The starting design is an 89-residue minibinder whose four helices all touch its target, a DUF596 domain-containing protein from Gammaproteobacteria.

Target: MHPAEFSFADRREIFFWALTRLLKEGRIKLAKHGKFLEGSVDEQVERFRQAFPKTEEEMEDGIWFFDESCPGGAVWVLEDGSLEWT

Starting design: NLRKVFKKFLKVKKELNKPGGKKNKKIRKEYKKVRKELMDELEKKYPEYKNSFEMVAVYLGGSADGYKPDKAEKKVEIIIEIIKEYENQ

Computed backbone of the complex, before any changes:
Amino acid sequence: MHPAEFSFADRREIFFWALTRLLKEGRIKLAKHGKFLEGSVDEQVERFRQAFPKTEEEMEDGIWFFDESCPGGAVWVLEDGSLEWT
Amino acid sequence: NLRKVFKKFLKVKKELNKPGGKKNKKIRKEYKKVRKELMDELEKKYPEYKNSFEMVAVYLGGSADGYKPDKAEKKVEIIIEIIKEYENQ
């Protein structure tokens, strides 16, 4: 696959790959309104897939990630086990 | 440098999340400017990943520790290694 031909759908899949890996490796947790999301990693990623915009225009250059329809934000799990909220 | 840009990106994300922020034309313009600065800095350091890294960087860029710049670069390195695995499949 030629990199210059990445479609919106291709870039979405890369995002879901990275999100899944960060969650499964325990690098991040997802939270919304100060509460961690429930469910397995796969269930949480599926909620992201269902909510994710179907068009690049709806992403608004990434502003959608701060919209109420986005399932959650990342909380980084640092090496000492402490959390860094976003 | 990348640390300064991540700090600016976190700040503009906080402005967007304030009431009315997403509708504020001035704040949206600043977001697009800082987003471009972030992508430009990441492209300089990781030119082969600019298209595959874009959404991940935007989503996770504000989670970079703007108050601890050395940790911001470590987070980017973790993300790049994950994307390398995707692209090498």
């Amino acid at each position: 696959m030629h990199p210059a031909e990445f479609s919106f759908a291709d870039r979405r899949e890369i995002f879901f790959w990275a999100l899944t890996r960060l969650l499964k490796e325990g690098r991040i947790k997802l939270a919304k309104h100060g509460k961690f999301l429930e469910g397995s990693v796969d269930e949480q990623v599926e909620r992201f897939r269902q909510a994710f915009p179907k068009t690049e225009e709806e992403m608004e250059d990434g502003i959608w990630f701060f919209d109420e329809s986005c399932p959650g934000g990342a909380v980084w799990v640092l090496e000492d086990g402490s959390l860094e909220w976003t | 440098n990348l640390r300064k840009v991540f700090k600016k990106f976190l700040k503009v994300k906080k402005e967007l999340n304030k009431p009315g922020g997403k509708k504020n034309k001035k704040i949206r313009k600043e977001y697009k400017k800082v987003r471009k600065e972030l992508m430009d800095e990441l492209e300089k350091k990781y030119p082969e990943y600019k298209n595959s890294f874009e959404m991940v960087a935007v989503y996770l860029g504000g989670s970079a520790d703007g108050y601890k710049p050395d940790k911001a670069e470590k987070k980017v390195e973790i993300i790049i290694e994950i994307i390398k695995e995707y692209e090498n499949q």

Every structure and every effect on binding here is computed, not measured.

The binder's third helix sets M55, V56, V58 and Y59 against a hydrophobic patch that includes target F15, F48, F52 and F65. Helices 1 and 2 meet the target's stretch from E60 to F66, while helix 4 lies along target W17, R21 and W76.

What does S52A, in helix 3, do?

Prediction: Binding is about unchanged. The serine touches target F6 and I14, whereas alanine only grazes I14, so those contacts seem to matter little. Only mutants that come out ahead are carried forward, so serine stays.

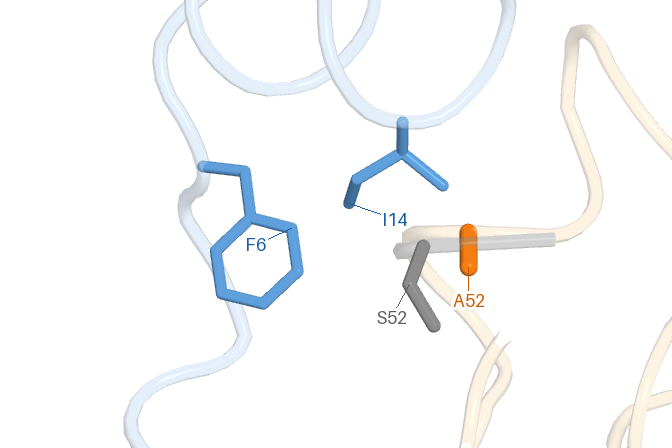
S52A beside target F6 and I14, with the old side chain gray, the new one orange and target residues blue. Each close-up shows one of several predicted models, with close polar atoms joined by dashes; some don't hold up in repeat predictions, and the text doesn't count them.

How about S63A, in a loop, with K75Y in helix 4?

Prediction: The pair comes out level. Position 63 loses target T86, and the new tyrosine keeps target W76 but cannot make lysine's salt bridge to E84.

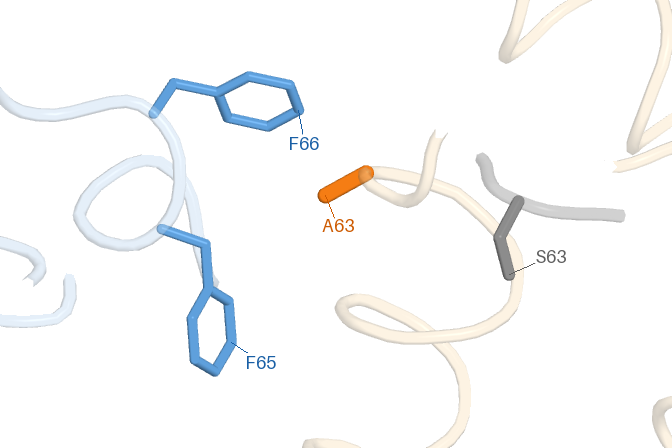
S63A with target F65 and F66, the old binder overlaid on the new pose.

What happens with Y31M, in helix 2?

Prediction: There is no real gain or loss. Methionine gives up the hydrogen bond to the backbone of target D61 but still covers I63 and F66, which may be enough.

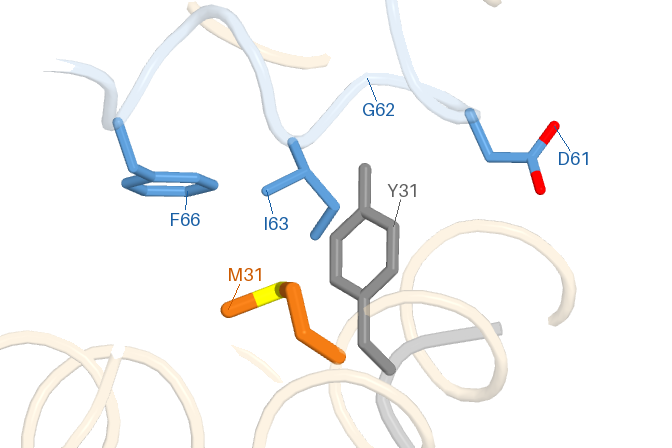
Y31M among target D61, G62, I63 and F66.

And R35K, a turn further along?

Prediction: This mutant is predicted to bind more tightly and becomes the best design so far. Lysine keeps arginine's packing and backbone hydrogen bond with target D61 and adds a salt bridge to it. The shorter side chain probably places its charge better.

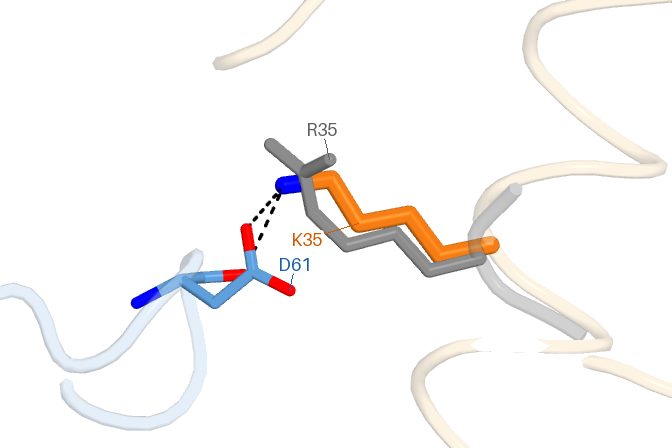
R35K next to target D61.

What follows from reversing a charge in helix 4 with K74E?

Prediction: Binding is expected to stay much the same. A salt bridge with target E79 becomes a meeting of like charges, suggesting that this pairing contributes little.

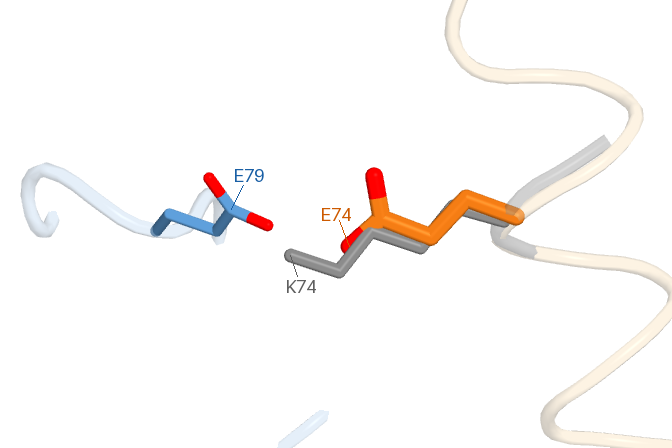
K74E next to target E79.

What if Y59F removes a hydroxyl from helix 3?

Prediction: Predicted binding is improved, and the mutation is kept. Hydrogen bonds to the backbone of target G72 and A74 disappear, but the ring holds its other contacts and adds target L19. This greasy pocket seems to prefer a wholly nonpolar ring.

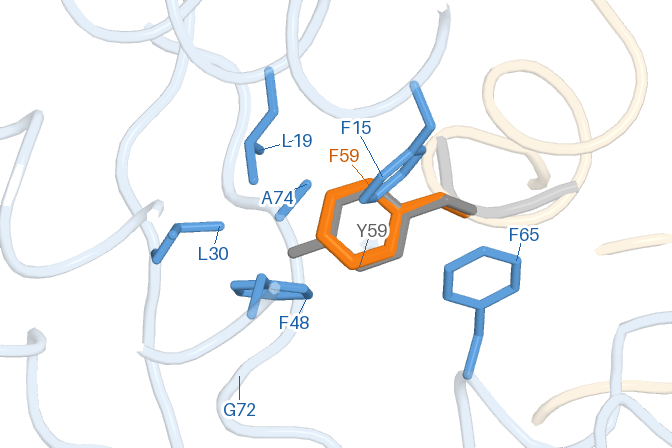
Y59F amid target F15, L19, L30, F48 and F65.

How does V58K, next door, fare?

Prediction: It brings a large predicted loss. Valine nestles against target G62, F65 and F66; lysine touches D61 and F65, and binder K35 loses its hydrogen bond to target D61. A long, charged side chain probably fits this nonpolar spot poorly.

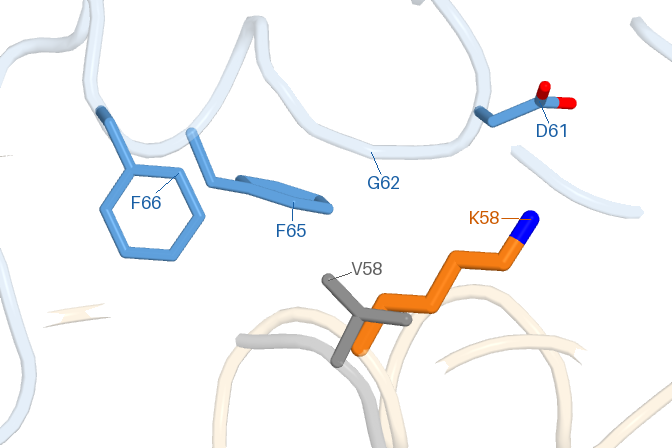
V58K with target D61, G62, F65 and F66.

What about K13F in helix 1, together with Y67R in a loop?

Prediction: The mutant falls far behind. Phenylalanine keeps lysine's contact with target F66 and adds T86, while position 67 has no lasting contact either way. These contacts do not explain the drop.

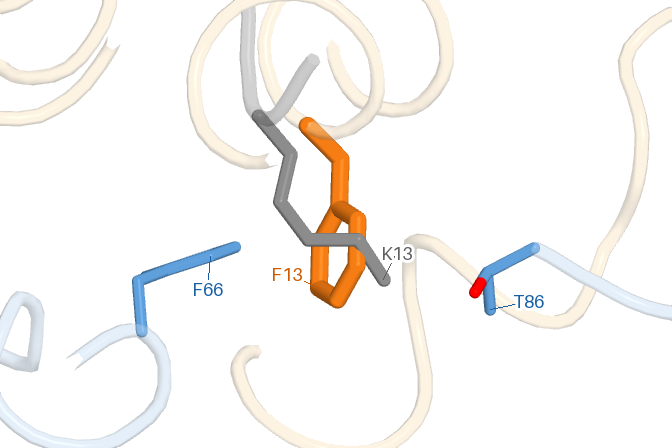
K13F beside target F66 and T86.

And K13N on its own?

Prediction: It is predicted to bind far more weakly. Asparagine still touches target F66, though binder M55 loses target F65. Both replacements of K13 remove a positive charge near an acidic stretch of the target, which may be the shared cost.

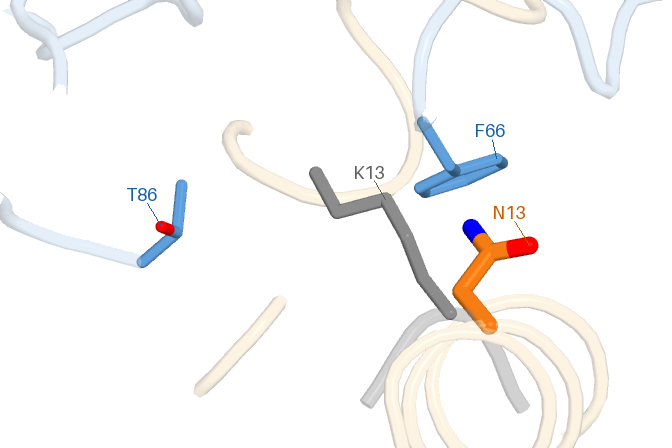
K13N beside target F66 and T86.

What does a larger ring do in the loop mutation Y49W?

Prediction: Predicted binding is reduced. Tyrosine rests on target H2, whereas tryptophan finds no stable partner, and new contacts elsewhere apparently do not compensate.

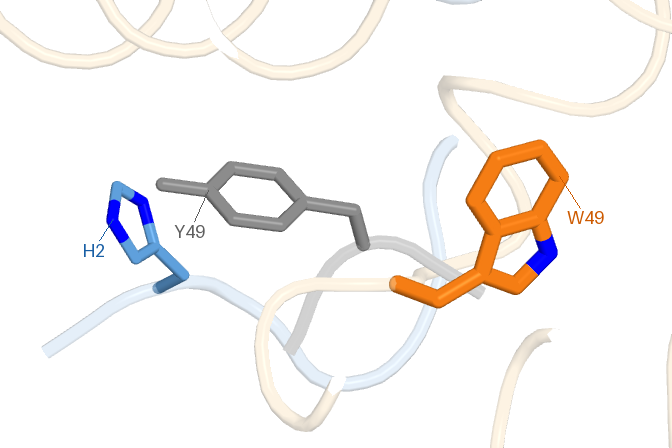
Y49W near target H2.

How do the loop mutations G61L and K68H work together?

Prediction: They come out behind. Leucine loses glycine's faint contact with target T86, and histidine only brushes target E84, where lysine had no lasting contact. The loop may need glycine's flexibility, but neither mutation is tested alone.

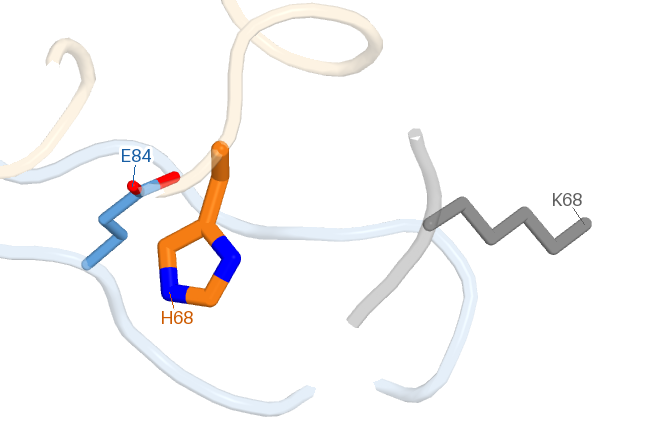
K68H near target E84, the old binder overlaid on the new pose.

What if Y31E is paired with G61Q?

Prediction: Computed binding drops sharply. Glutamate keeps target I63 but loses D61 and F66, and glutamine loses the light touch on target T86. Since methionine is tolerated at binder position 31, the likely causes are a negative charge near target D61, the loss of glycine, or both.

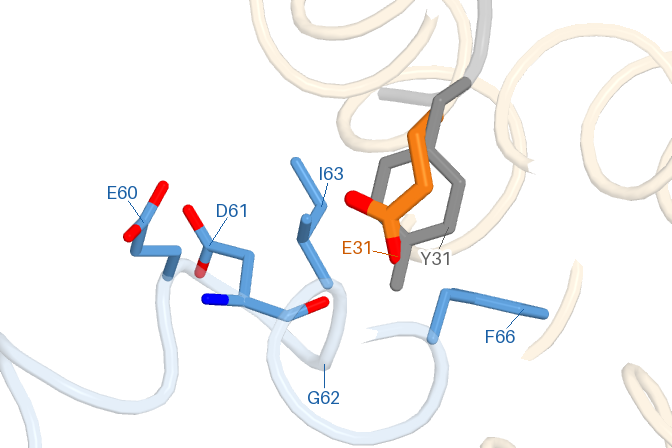
Y31E among target E60, D61, I63 and F66.

What comes of M55I in helix 3, with G66L in the following loop?

Prediction: The result is a predicted loss. Isoleucine gains target M59 but no longer reaches F8 or R12, while leucine makes a new contact with target E84. Methionine's long, flexible chain may suit the pocket better, though the glycine change could also be responsible.

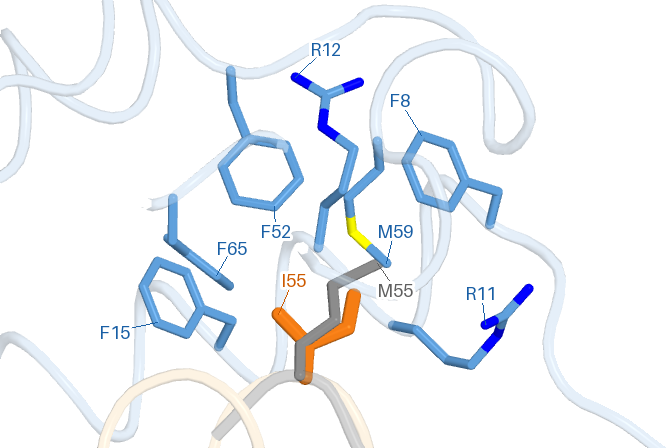
M55I amid target F8, R11, R12, F15, F52, M59 and F65.

How does the pocket respond to F59Q?

Prediction: Predicted binding is greatly reduced. Glutamine retains only target F65, abandoning F15, L19, L30, F48, G73 and A74. Phenylalanine, then tyrosine, then glutamine: the order fits a preference for a nonpolar ring.

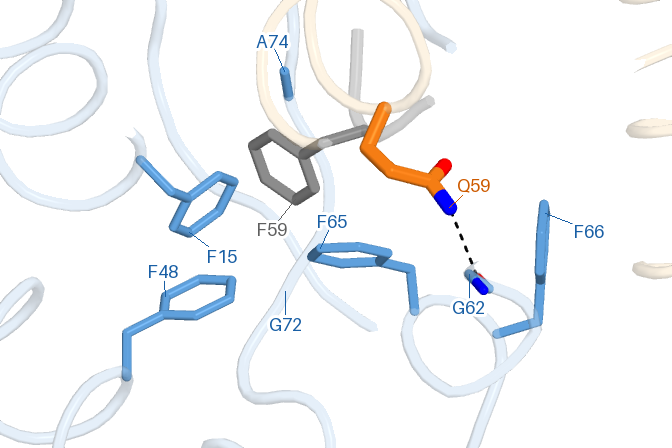
F59Q with target F15, F48, F65 and A74.

What about K22I in the first loop, with F53I in helix 3?

Prediction: This pair comes out ahead and becomes the best design so far. Isoleucine 22 loses a hydrogen bond to the backbone of target F66, still lies against I63 and F66, and adds D67. Binder position 53 has no persistent contact before or after. Better nonpolar packing at 22 is plausible, but the credit cannot be divided.

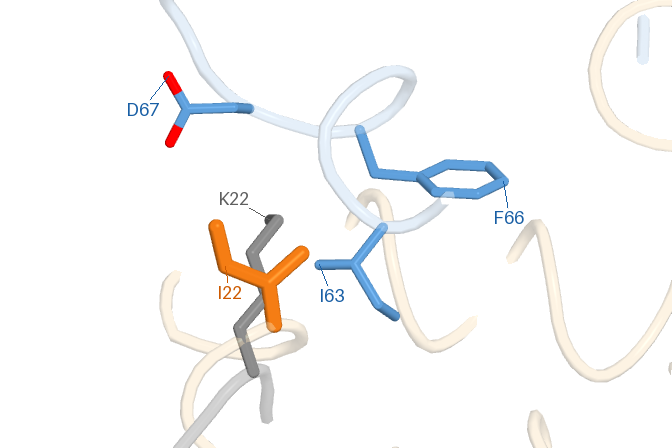
K22I against target I63, F66 and D67.

Does the hydroxyl removed by Y86F, in helix 4, matter?

Prediction: Modelled binding holds steady. Either ring lies on target E13, I14 and W17, so the hydroxyl appears dispensable.

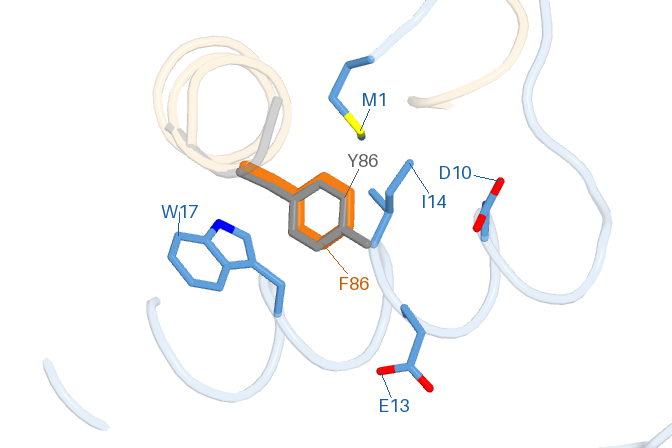
Y86F beside target E13, I14 and W17.

And if Y86R replaces the ring altogether?

Prediction: Again the mutant is about level. Arginine loses target E13 but keeps I14 and W17, perhaps because its long stem can stand in for the ring.

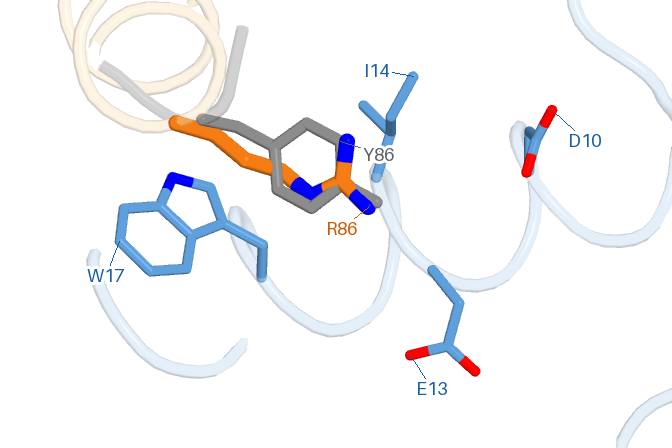
Y86R beside target D10, E13, I14 and W17.

What do A64L, in a loop, and E85R, in helix 4, do together?

Prediction: The mutant is expected to bind more weakly. Position 64 keeps its backbone hydrogen bond to target E84. Arginine trades the salt bridge with target R21 for one with E25 and sits near R21's like charge. That repulsion may be the cost, though leucine could contribute.

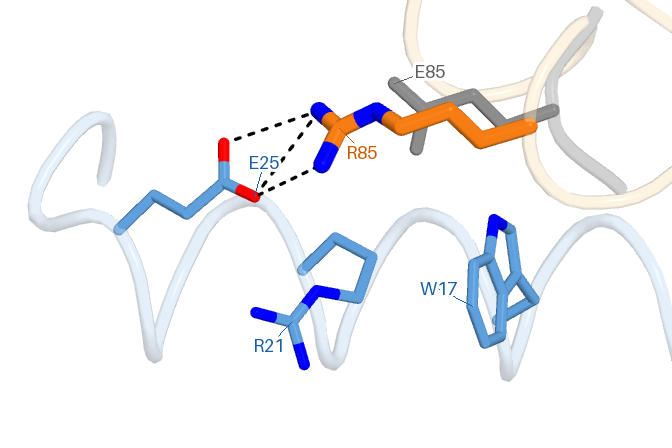
E85R with target W17, R21 and E25.

How does K71I, in helix 4, fare?

Prediction: Predicted binding is essentially unchanged. Isoleucine keeps the contact with target L78, and the lost salt bridge to E84 seems expendable.

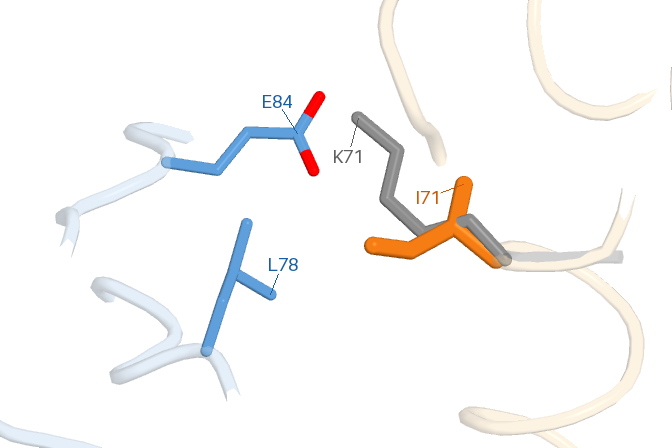
K71I near target L78 and E84.

The best design overall carries K22I, R35K, F53I and Y59F. It is predicted to bind far more tightly than the starting design, with a confidently modelled interface.

Final design: NLRKVFKKFLKVKKELNKPGGIKNKKIRKEYKKVKKELMDELEKKYPEYKNSIEMVAVFLGGSADGYKPDKAEKKVEIIIEIIKEYENQ

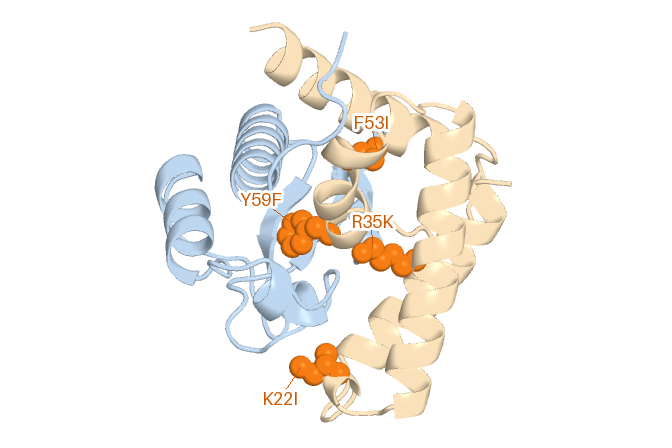
The final complex, with the target pale blue, the binder pale orange and side chains that differ from the start as orange spheres.

So what does this target want? The predictions favor a nonpolar centre on binder helix 3: phenylalanine at 59 in the pocket of target F15, L30, F48 and F65, valine at 58, and probably methionine at 55. Along the target's E60 to D67 stretch, they favor binder lysines at 13 and 35, tyrosine or methionine at 31, and isoleucine at 22, tested only alongside isoleucine at 53. Binder E85 seems worth keeping opposite target R21, whereas binder positions 52, 71, 74 and 86 tolerate the changes tried.

The predictions argue against a charge at binder position 58, a polar replacement for the ring at 59, and giving up K13. More tentatively, because the evidence comes from paired mutations, they also discourage an acid at 31, a base at 85, and replacing the loop glycines at 61 and 66.